Eighty Residues or So Against a DUF1456 Domain

The target is a bacterial DUF1456 domain-containing protein.

Target sequence: MKTNDILYKTSKALGLSEAEILEAYTLEGYEMDPKHLEALLKKRVDKDFVLCSYEELGMFLDGLVTLKRGPSPKKPGDDEAVELTNNLILKKLRIALELKEPETEIIFGLGDVTLSKQELKSLFRKEGHKNFKTCSDELLIAFLDGLDEFYYTGEEV

Starting minibinder: QEDDDDDEDDLNNLSFSFSSYSSSSFHRFIYLFLYDLEEIADEMFANGLISEEDLEELKKYIKAFFLSFKEERRELRDQ

The predicted pose of the binder on its target:
Amino acid sequence: MKTNDILYKTSKALGLSEAEILEAYTLEGYEMDPKHLEALLKKRVDKDFVLCSYEELGMFLDGLVTLKRGPSPKKPGDDEAVELTNNLILKKLRIALELKEPETEIIFGLGDVTLSKQELKSLFRKEGHKNFKTCSDELLIAFLDGLDEFYYTGEEV
Amino acid sequence: QEDDDDDEDDLNNLSFSFSSYSSSSFHRFIYLFLYDLEEIADEMFANGLISEEDLEELKKYIKAFFLSFKEERRELRDQ
């Protein structure tokens, strides 16, 4: 499922241990059961697979921001009961990892997508802006695949 | 007060910074260097130092290097 894929690909790309993923949830005030987390990371065909909710994915991403950046009075999307869109997922990842325009363009390129600087800016504009660009599922997956390539160190597994 | 031009609310810096990279992240330095080469090529074109055809050729070589470096890294992952 899409939410499970995003959780898995993000965790793998960043080399997060199970303990670090659990820490992200704890930082958001959510006590994630380790066995439940293992089920969220299972393949869809596995008998123990459990669908990851958008709330669980959102808490992970917000916890990841705190884990990487420290406490903050405000995170992307904090002040609204808003859908966790692909654009918001990108924005949370960009904030968590301190990705600037060069890194972001490189990461998309490593996922086999070339974006113009204008398109890249449009992905991160506020929803409702006249030049706002909706992030497709394919585009988000390409970004996550590029993250995996960007952060892979190779020799220290 | 309102502004629909993209100012610097998200990312919007032009900077060369090589001093923050460790040896374990050398590949990120290479990717950022290639990004900077493309920026330089764009600037050379904007300043009339090269033709549009030269700019396209330079970008083609930069892209070829990027893909070759990515492929070499993927081969190392497969070992």
């Amino acid at each position: 499922m899409k939410t499970n894929d995003i959780l898995y690909k993000t965790s793998k790309a960043l080399g997060l241990s199970e303990a670090e993923i659990l820490e992200a949830y704890t930082l958001e005030g959510y006590e994630m059961d380790p066995k439940h987390l293992e089920a969220l990371l299972k393949k869809r065909v596995d008998k123990d697979f459990v669908l990851c909710s958008y709330e669980e994915l959102g808490m992970f991403l917000d916890g990841l921001v705190t884990l990487k950046r420290g406490p903050s009075p405000k995170k992307p999307g904090d002040d609204e009961a808003v859908e966790l869109t692909n654009n918001l997922i990108l924005k949370k990842l960009r904030i968590a990892l301190e990705l600037k325009e060069p890194e972001t363009e490189i990461i998309f390129g490593l996922g086999d997508v070339t974006l113009s600087k204008q398109e890249l800016k449009s992905l991160f504009r506020k929803e409702g802006h006249k030049n706002f660009k909706t992030c497709s599922d394919e585009l988000l997956i390409a970004f996550l695949d590029g993250l995996d390539e960007f952060y892979y160190t190779g020799e220290e597994v | 007060q309102e502004d629909d031009d993209d100012d610097e609310d998200d990312l919007n810096n032009l900077s060369f910074s090589f001093s923050s990279y460790s040896s374990s992240s050398f590949h990120r330095f290479i990717y950022l260097f290639l990004y900077d080469l493309e920026e330089i090529a764009d600037e050379m074109f904007a300043n009339g130092l090269i033709s549009e055809e030269d700019l396209e050729e330079l970008k083609k070589y930069i892209k070829a290097f990027f893909l070759s470096f990515k492929e070499e890294r993927r081969e190392l992952r497969d070992q």

All structures and binding effects here are computed, and however reasonable they look, none has been measured.

What happens if the starting binder takes D4S, E39Y and R74E? The design scores far below the start and has no reliable docked position. Binder Glu39 had formed a salt bridge with target Lys117, which tyrosine cannot make, and binder Arg74 had grazed target Glu149, which a glutamate might repel. Asp4 had no lasting contact. Either charge change could be responsible.

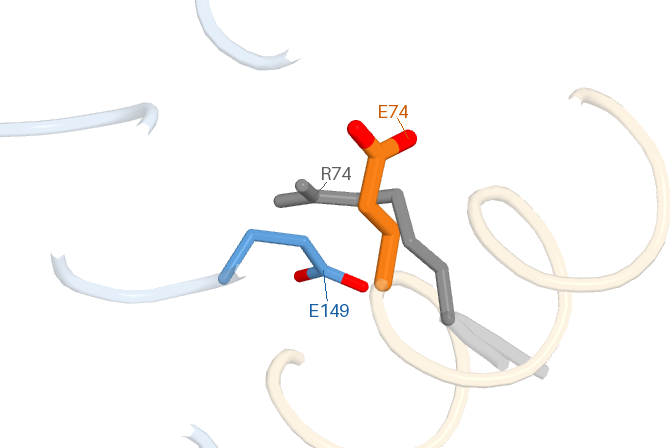
R74E near target Glu149, with the old side chain gray, the new one orange and target residues blue. In every panel, a dashed line is a polar contact in that particular model; a bond that most other predictions lack is treated as absent in the text.

How does the start fare with D9Q, S24L and K70M? It becomes a much poorer predicted binder. Methionine at binder position 70 still lies against target Leu110, but loses the lysine's salt bridge to target Asp112. Neither Gln9 nor Leu24 holds a contact. The binder shifts, and a new hydrogen bond from its Tyr31 to target Glu149 apparently cannot compensate.

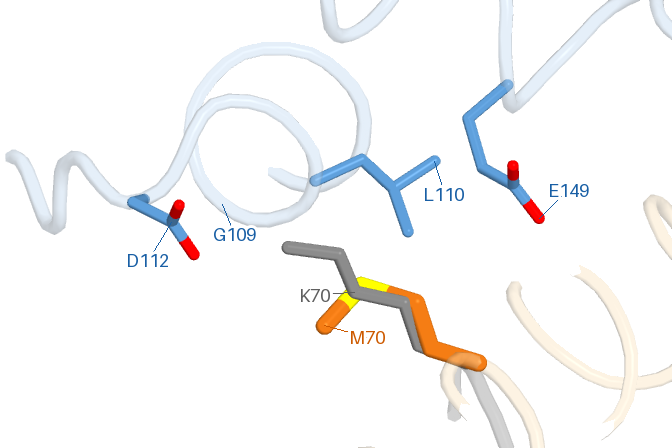
K70M with target Gly109, Leu110, Asp112 and Glu149.

What about L11M, Y31F and R74K? Predicted binding is about the same, so the start remains the current lead. Binder Phe31 rests on target Ile106 and Leu110 as tyrosine did, suggesting that this hydrophobic patch needs no hydroxyl. Lys74 keeps the positive charge and faint touch on target Glu149, while Met11 gives up leucine's contact with target Lys100.

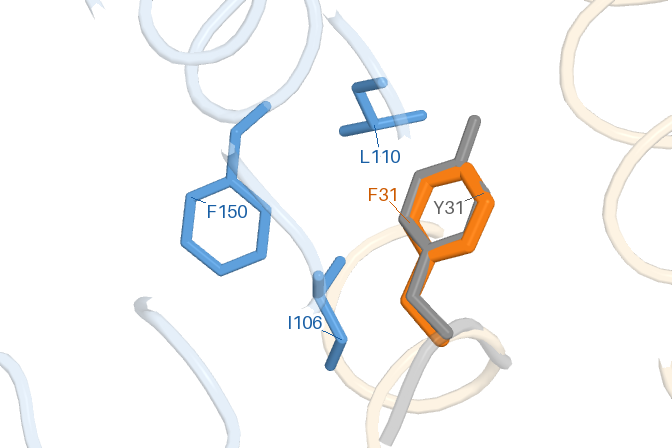
Y31F with target Ile106, Leu110 and Phe150.

Where do F16D, R28Q and L76K take us? They are expected to enhance affinity, and all three carry forward into the current lead. In the binder's second helix, Gln28 keeps arginine's packing and backbone hydrogen bond with target Phe150, though it no longer reaches Tyr151. Positions 16 and 76 make no stable contact before or after. The binder moves, bringing its Leu14 against target Lys100, but the contacts do not clearly explain the gain.

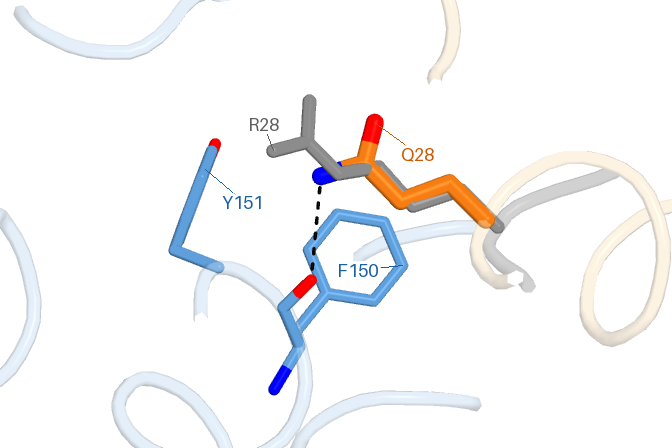
R28Q with target Phe150 and Tyr151.

Suppose the current lead receives E2L and R77E? The calculation strongly disfavors the pair. Arg77, in the binder's third helix, had paired with target Asp148 and leaned on Tyr152, despite the like charge of target Lys12 nearby. Glutamate holds none of these contacts, plausibly repelled by the acidic patch. Binder His27 and Arg73 also lose backbone hydrogen bonds as the pose changes. Position 2 stays out of contact.

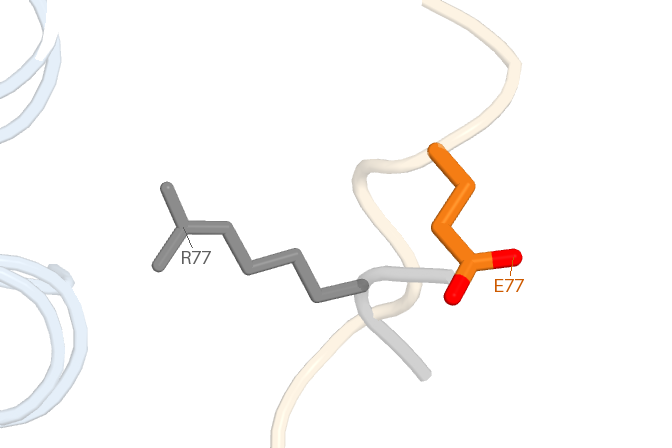
R77E, with the old binder overlaid on the new pose and no target residue near enough to draw.

What do S17D and H27K do? They are predicted to diminish binding. Binder His27 had hydrogen-bonded to the backbone of target Phe150, whereas the longer lysine bonds to the backbones of Glu149 and Tyr152. Binder Arg73 loses its own bonds to those residues, including a salt bridge with Glu149, so the two positive side chains may be competing. Loop position 17 has no regular partner either way.

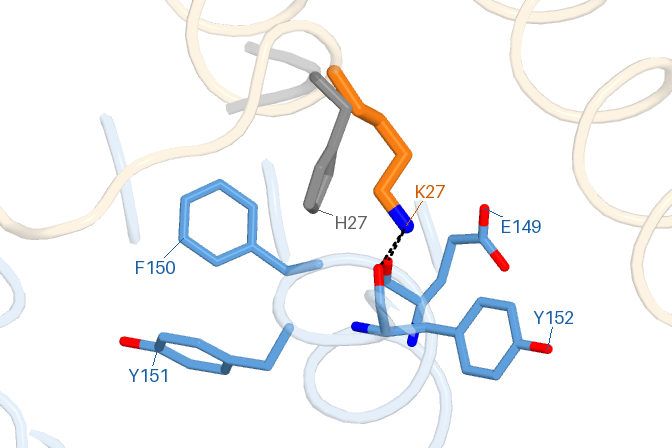
H27K with target Glu149, Phe150, Tyr151 and Tyr152.

And if we make Q28G and Q79E? This design scores far below the current lead. Binder Gly28 manages a backbone hydrogen bond with target Phe150, but has no side chain to set against it, and glycine tends to loosen helices. The binder resettles, gaining contacts through Leu11 and Ser25 while losing the His27 hydrogen bond and Glu39 salt bridge. Position 79 remains uninvolved.

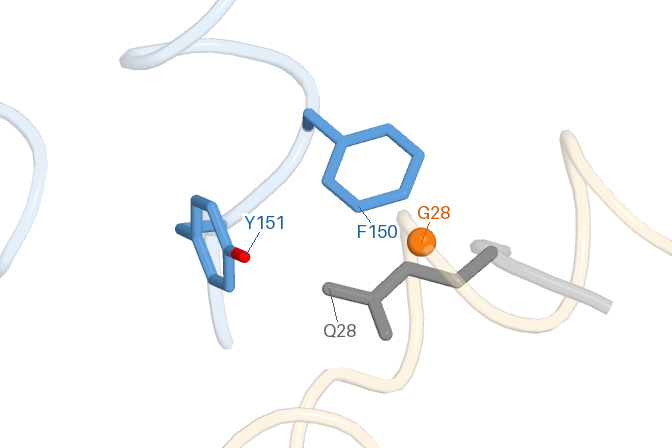
Q28G with target Phe150 and Tyr151.

How does the target receive H27Y, F66I and R77Y? Affinity is expected to fall sharply. Binder Tyr27 loses the bond to target Phe150, as does neighboring Gln28. Binder Phe66 had covered target Gly109 and Leu110, but the smaller isoleucine only brushes Leu110. Tyr77 trades the Asp148 salt bridge for packing against target Thr153 and Gly154. With so much disturbed, no single mutation can be blamed.

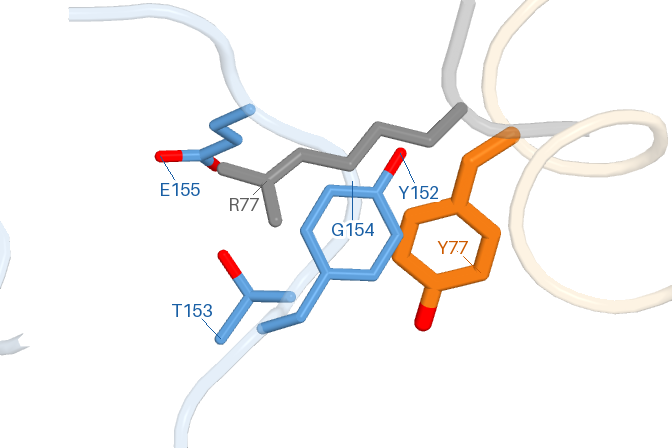
R77Y with target Tyr152, Thr153, Gly154 and Glu155, the old binder overlaid on the new pose.

What comes of L14M with S17D? Predicted affinity hardly moves, and the current lead stands. In the binder's first helix, Met14 skims target Leu99 and Lys100, where leucine had rested on Lys100. Asp17 again finds no partner. Its apparent harmlessness here hints that H27K caused the earlier decline.

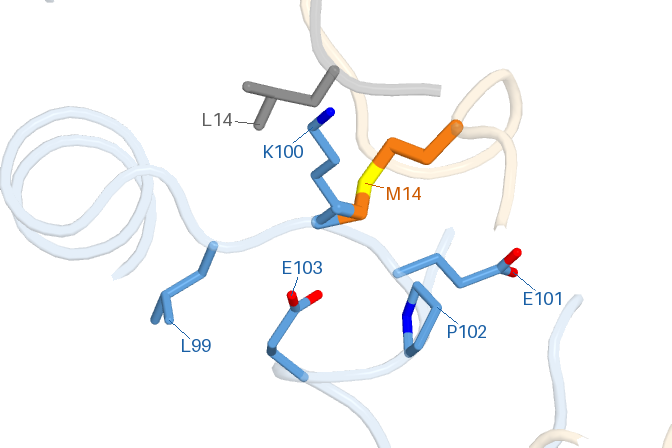
L14M with target Leu99 through Glu103, the old binder overlaid on the new pose.

What should we expect from E39W, R73H and Q79L? The result is a far poorer predicted binder. Binder Trp39 just reaches target Lys117, with no charge to pair with it. His73 lies against target Tyr152, but lacks arginine's backbone hydrogen bonds and its salt bridge to target Glu149. Leu79 has no lasting contact. Losing charge pairs on two helices is a likely cause.

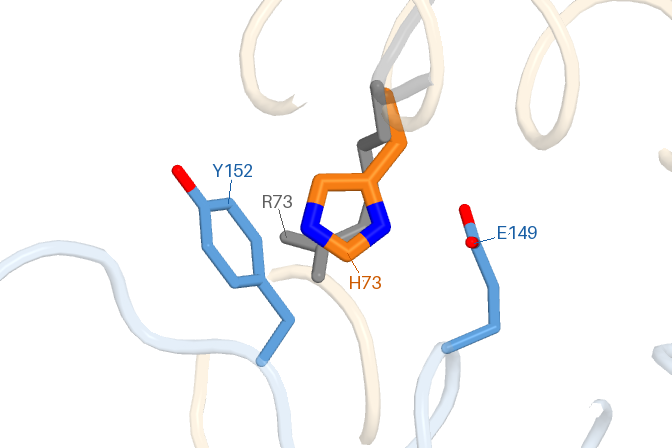
R73H with target Glu149 and Tyr152.

Do D7E and L11F change the picture? The calculation rates them about level with the current lead, which stays. Binder position 7 remains acidic and unengaged. Leu11 had only grazed target Arg94, and phenylalanine holds no contact. Binder Leu14 slips off target Lys100 at no evident cost, so that contact seems dispensable.

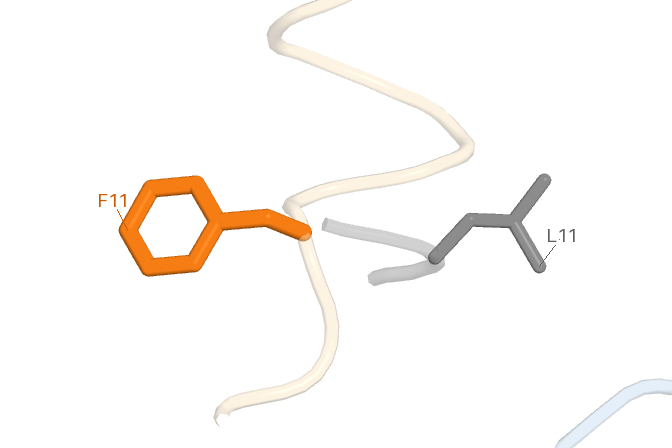
L11F, with the old binder overlaid on the new pose and no target residue close enough to show.

What of L14E, Q28F and R77Y together? They are heavily disfavored, and no trustworthy pose emerges. The residues replaced are binder Leu14 on target Lys100, Gln28 with its hydrogen bond to target Phe150, and Arg77 with its salt bridge to target Asp148. Phenylalanine's side chain cannot make such a bond, nor tyrosine such a bridge, but their shares of the loss are unknown.

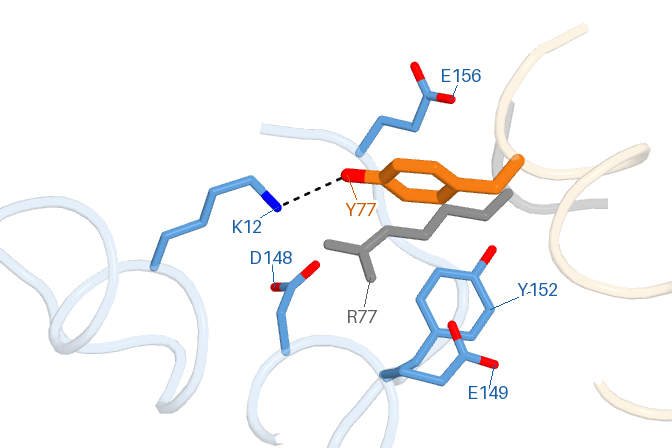
R77Y with target Lys12, Asp148, Glu149, Tyr152 and Glu156.

How do three phenylalanines, L11F, L14F and R73F, perform? They are predicted to diminish binding greatly. Binder Phe11 meets target Glu101 and Phe124, and Phe14 keeps the contact with target Lys100. Phe73 sits against target Glu149 and Tyr152, but without arginine's hydrogen bonds or salt bridge. Although binder Lys70 and Arg74 gain polar contacts, packing seems an inadequate substitute at position 73, as it did with histidine.

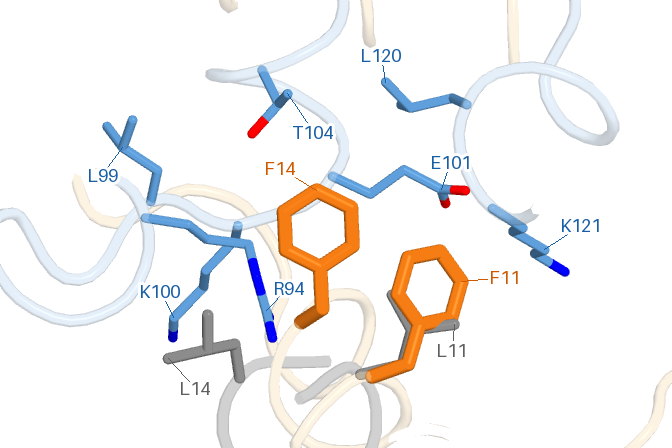
L11F and L14F with target residues including Arg94, Leu99, Lys100 and Glu101.

What happens with S24Y and Y31F? The pair is predicted to boost binding, and both mutations join the current lead. Binder Ser24, in a loop, had no steady partner, whereas tyrosine lies along target Glu103 and hydrogen-bonds to it. Phe31 stays on target Ile106 and Leu110. The binder also shifts, bringing Asp10 onto target Ile95, and Leu11 onto Arg94 and Ile95. Since Y31F earlier appeared in a neutral design, Tyr24 is the likelier contributor, though it is not tested alone.

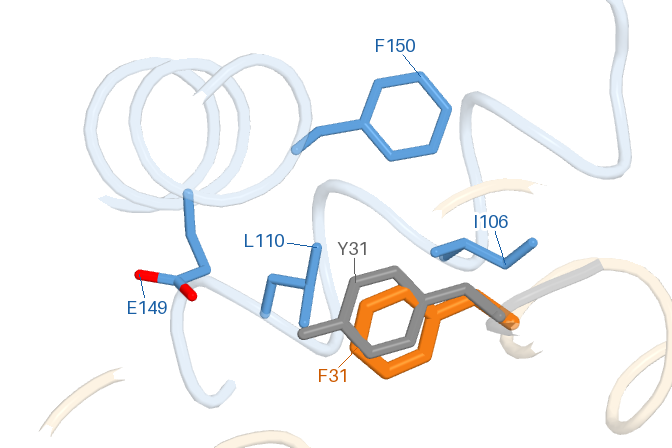
Y31F with target Ile106, Leu110, Glu149 and Phe150.

Now, what about F18K, H27K and K70R? This design scores well below the new lead, by a wide margin. Binder Arg70 preserves the contacts with target Leu110 and Asp112 and adds Glu149, while Lys18 brushes target Glu98 and Lys100. But Lys27 loses histidine's hydrogen bond without replacing it, and binder Arg73 loses its salt bridge to Glu149. Crowding of positive charges there may be the trouble.

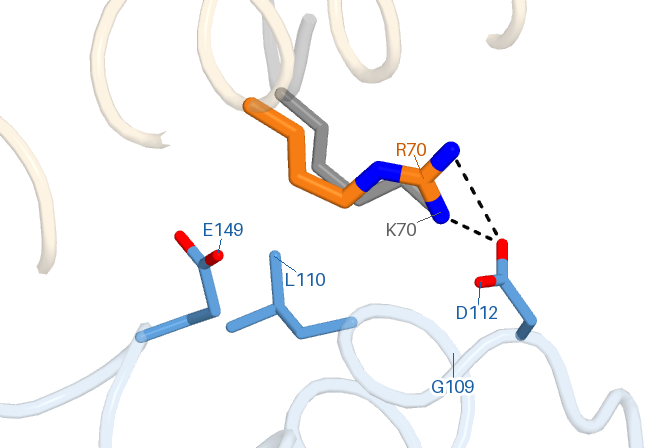
K70R with target Gly109, Leu110, Asp112 and Glu149.

What if H27K is paired with E2S? A large reduction in affinity is expected. Binder position 2 has no contact before or after, so suspicion falls on Lys27. It exchanges the backbone of target Phe150 for those of Glu149 and Tyr152. Binder Arg73 loses its hydrogen bond to Glu149 and Phe66 leaves target Gly109, losses that new contacts elsewhere do not seem to offset.

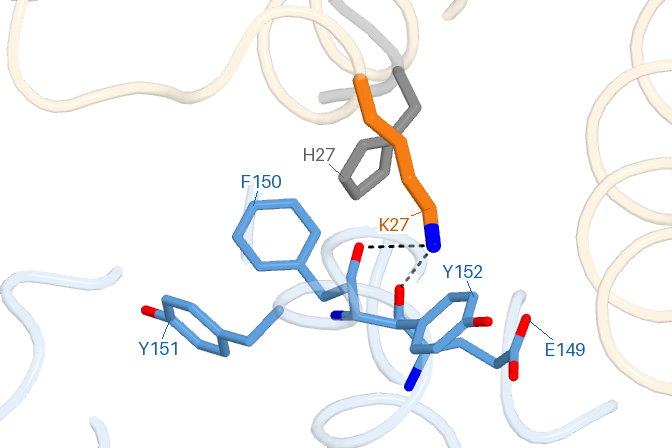
H27K with target Glu149, Phe150, Tyr151 and Tyr152.

How does the combination D10E, L14F and H27K do? It is a much poorer predicted binder. Binder Asp10 had nestled against target Lys91 and Ile95, with a salt bridge to Lys91, and Leu14 against Ile95 and Glu98. Neither larger replacement keeps a contact. Lys27 forms a salt bridge with target Glu149, yet again lacks the Phe150 bond, a loss common to every replacement of His27.

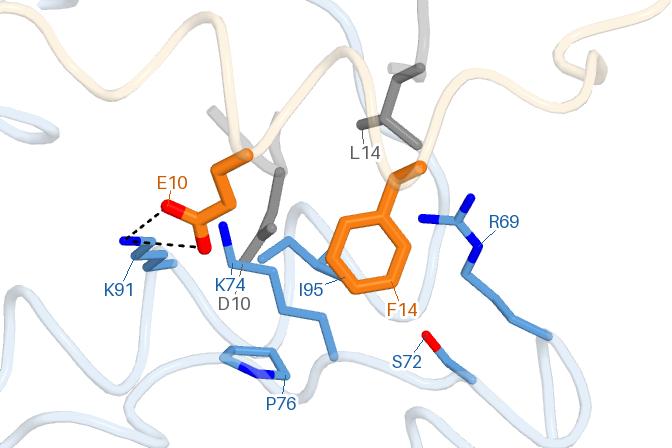
L14F and D10E with target residues including Arg69, Lys91 and Ile95, the old binder overlaid on the new pose.

And L14Y with F18K? Predicted binding is essentially unchanged, so neither is kept. Binder Tyr14 retains target Ile95 and spreads onto Val65, Arg69, Ser72 and Pro73, while Lys18 settles against target Glu98. However, binder Leu11 leaves target Phe124, and Asp16 approaches the like charge of Glu98. The gains and losses may cancel.

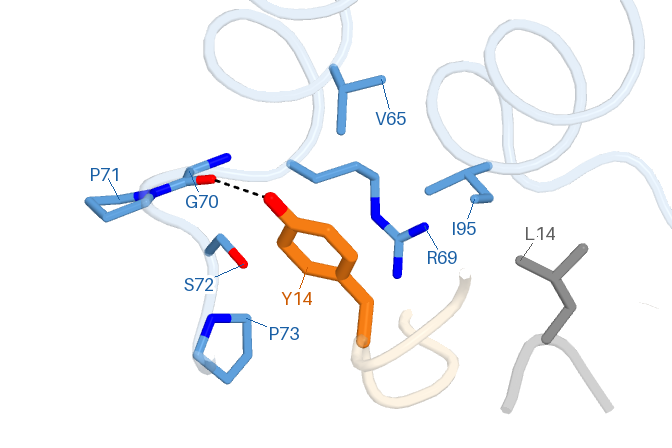
L14Y with target residues including Val65, Arg69, Ser72, Pro73 and Ile95, the old binder overlaid on the new pose.

The best design overall carries F16D, S24Y, R28Q, Y31F and L76K. It scores far above the start, with a confidently predicted interface.

Final sequence: QEDDDDDEDDLNNLSDSFSSYSSYSFHQFIFLFLYDLEEIADEMFANGLISEEDLEELKKYIKAFFLSFKEERREKRDQ

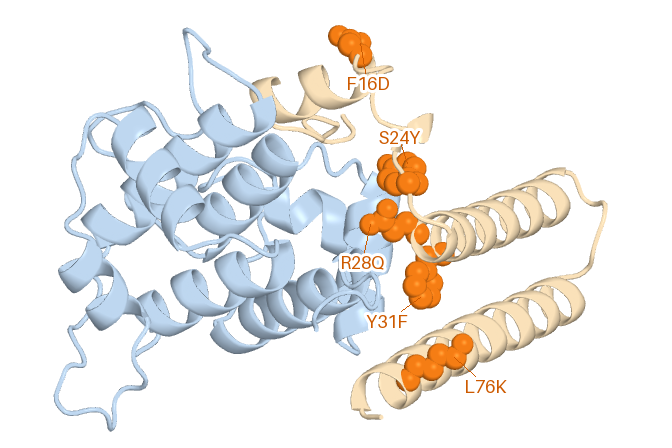
The final complex, with the target pale blue, the binder pale orange and side chains that differ from the start as orange spheres.

So what does this target want? The predictions favor a hydrophobic center, with binder Phe31, Leu32, Tyr35 and Phe66 covering the target surface around Ile106 and Leu110, and either aromatic residue tried serving at position 31. Around it they favor complementary charges: binder Glu39 for target Lys117, Lys70 and Arg74 for Asp112, and Arg73 and Arg77 for Asp148 and Glu149. They also favor binder His27 and Gln28 bonding to the backbone of target Phe150, and probably Tyr24 reaching target Glu103. The binder's first helix appears more forgiving, with Asp10 paired to target Lys91 and various hydrophobic residues tolerated at positions 11 and 14.

The calculations disfavor designs that replace His27, put glycine or phenylalanine at 28, or neutralize or reverse the salt-bridging residues at 39, 70, 73 and 77. Because these mutations always come in groups, each individual preference remains an inference.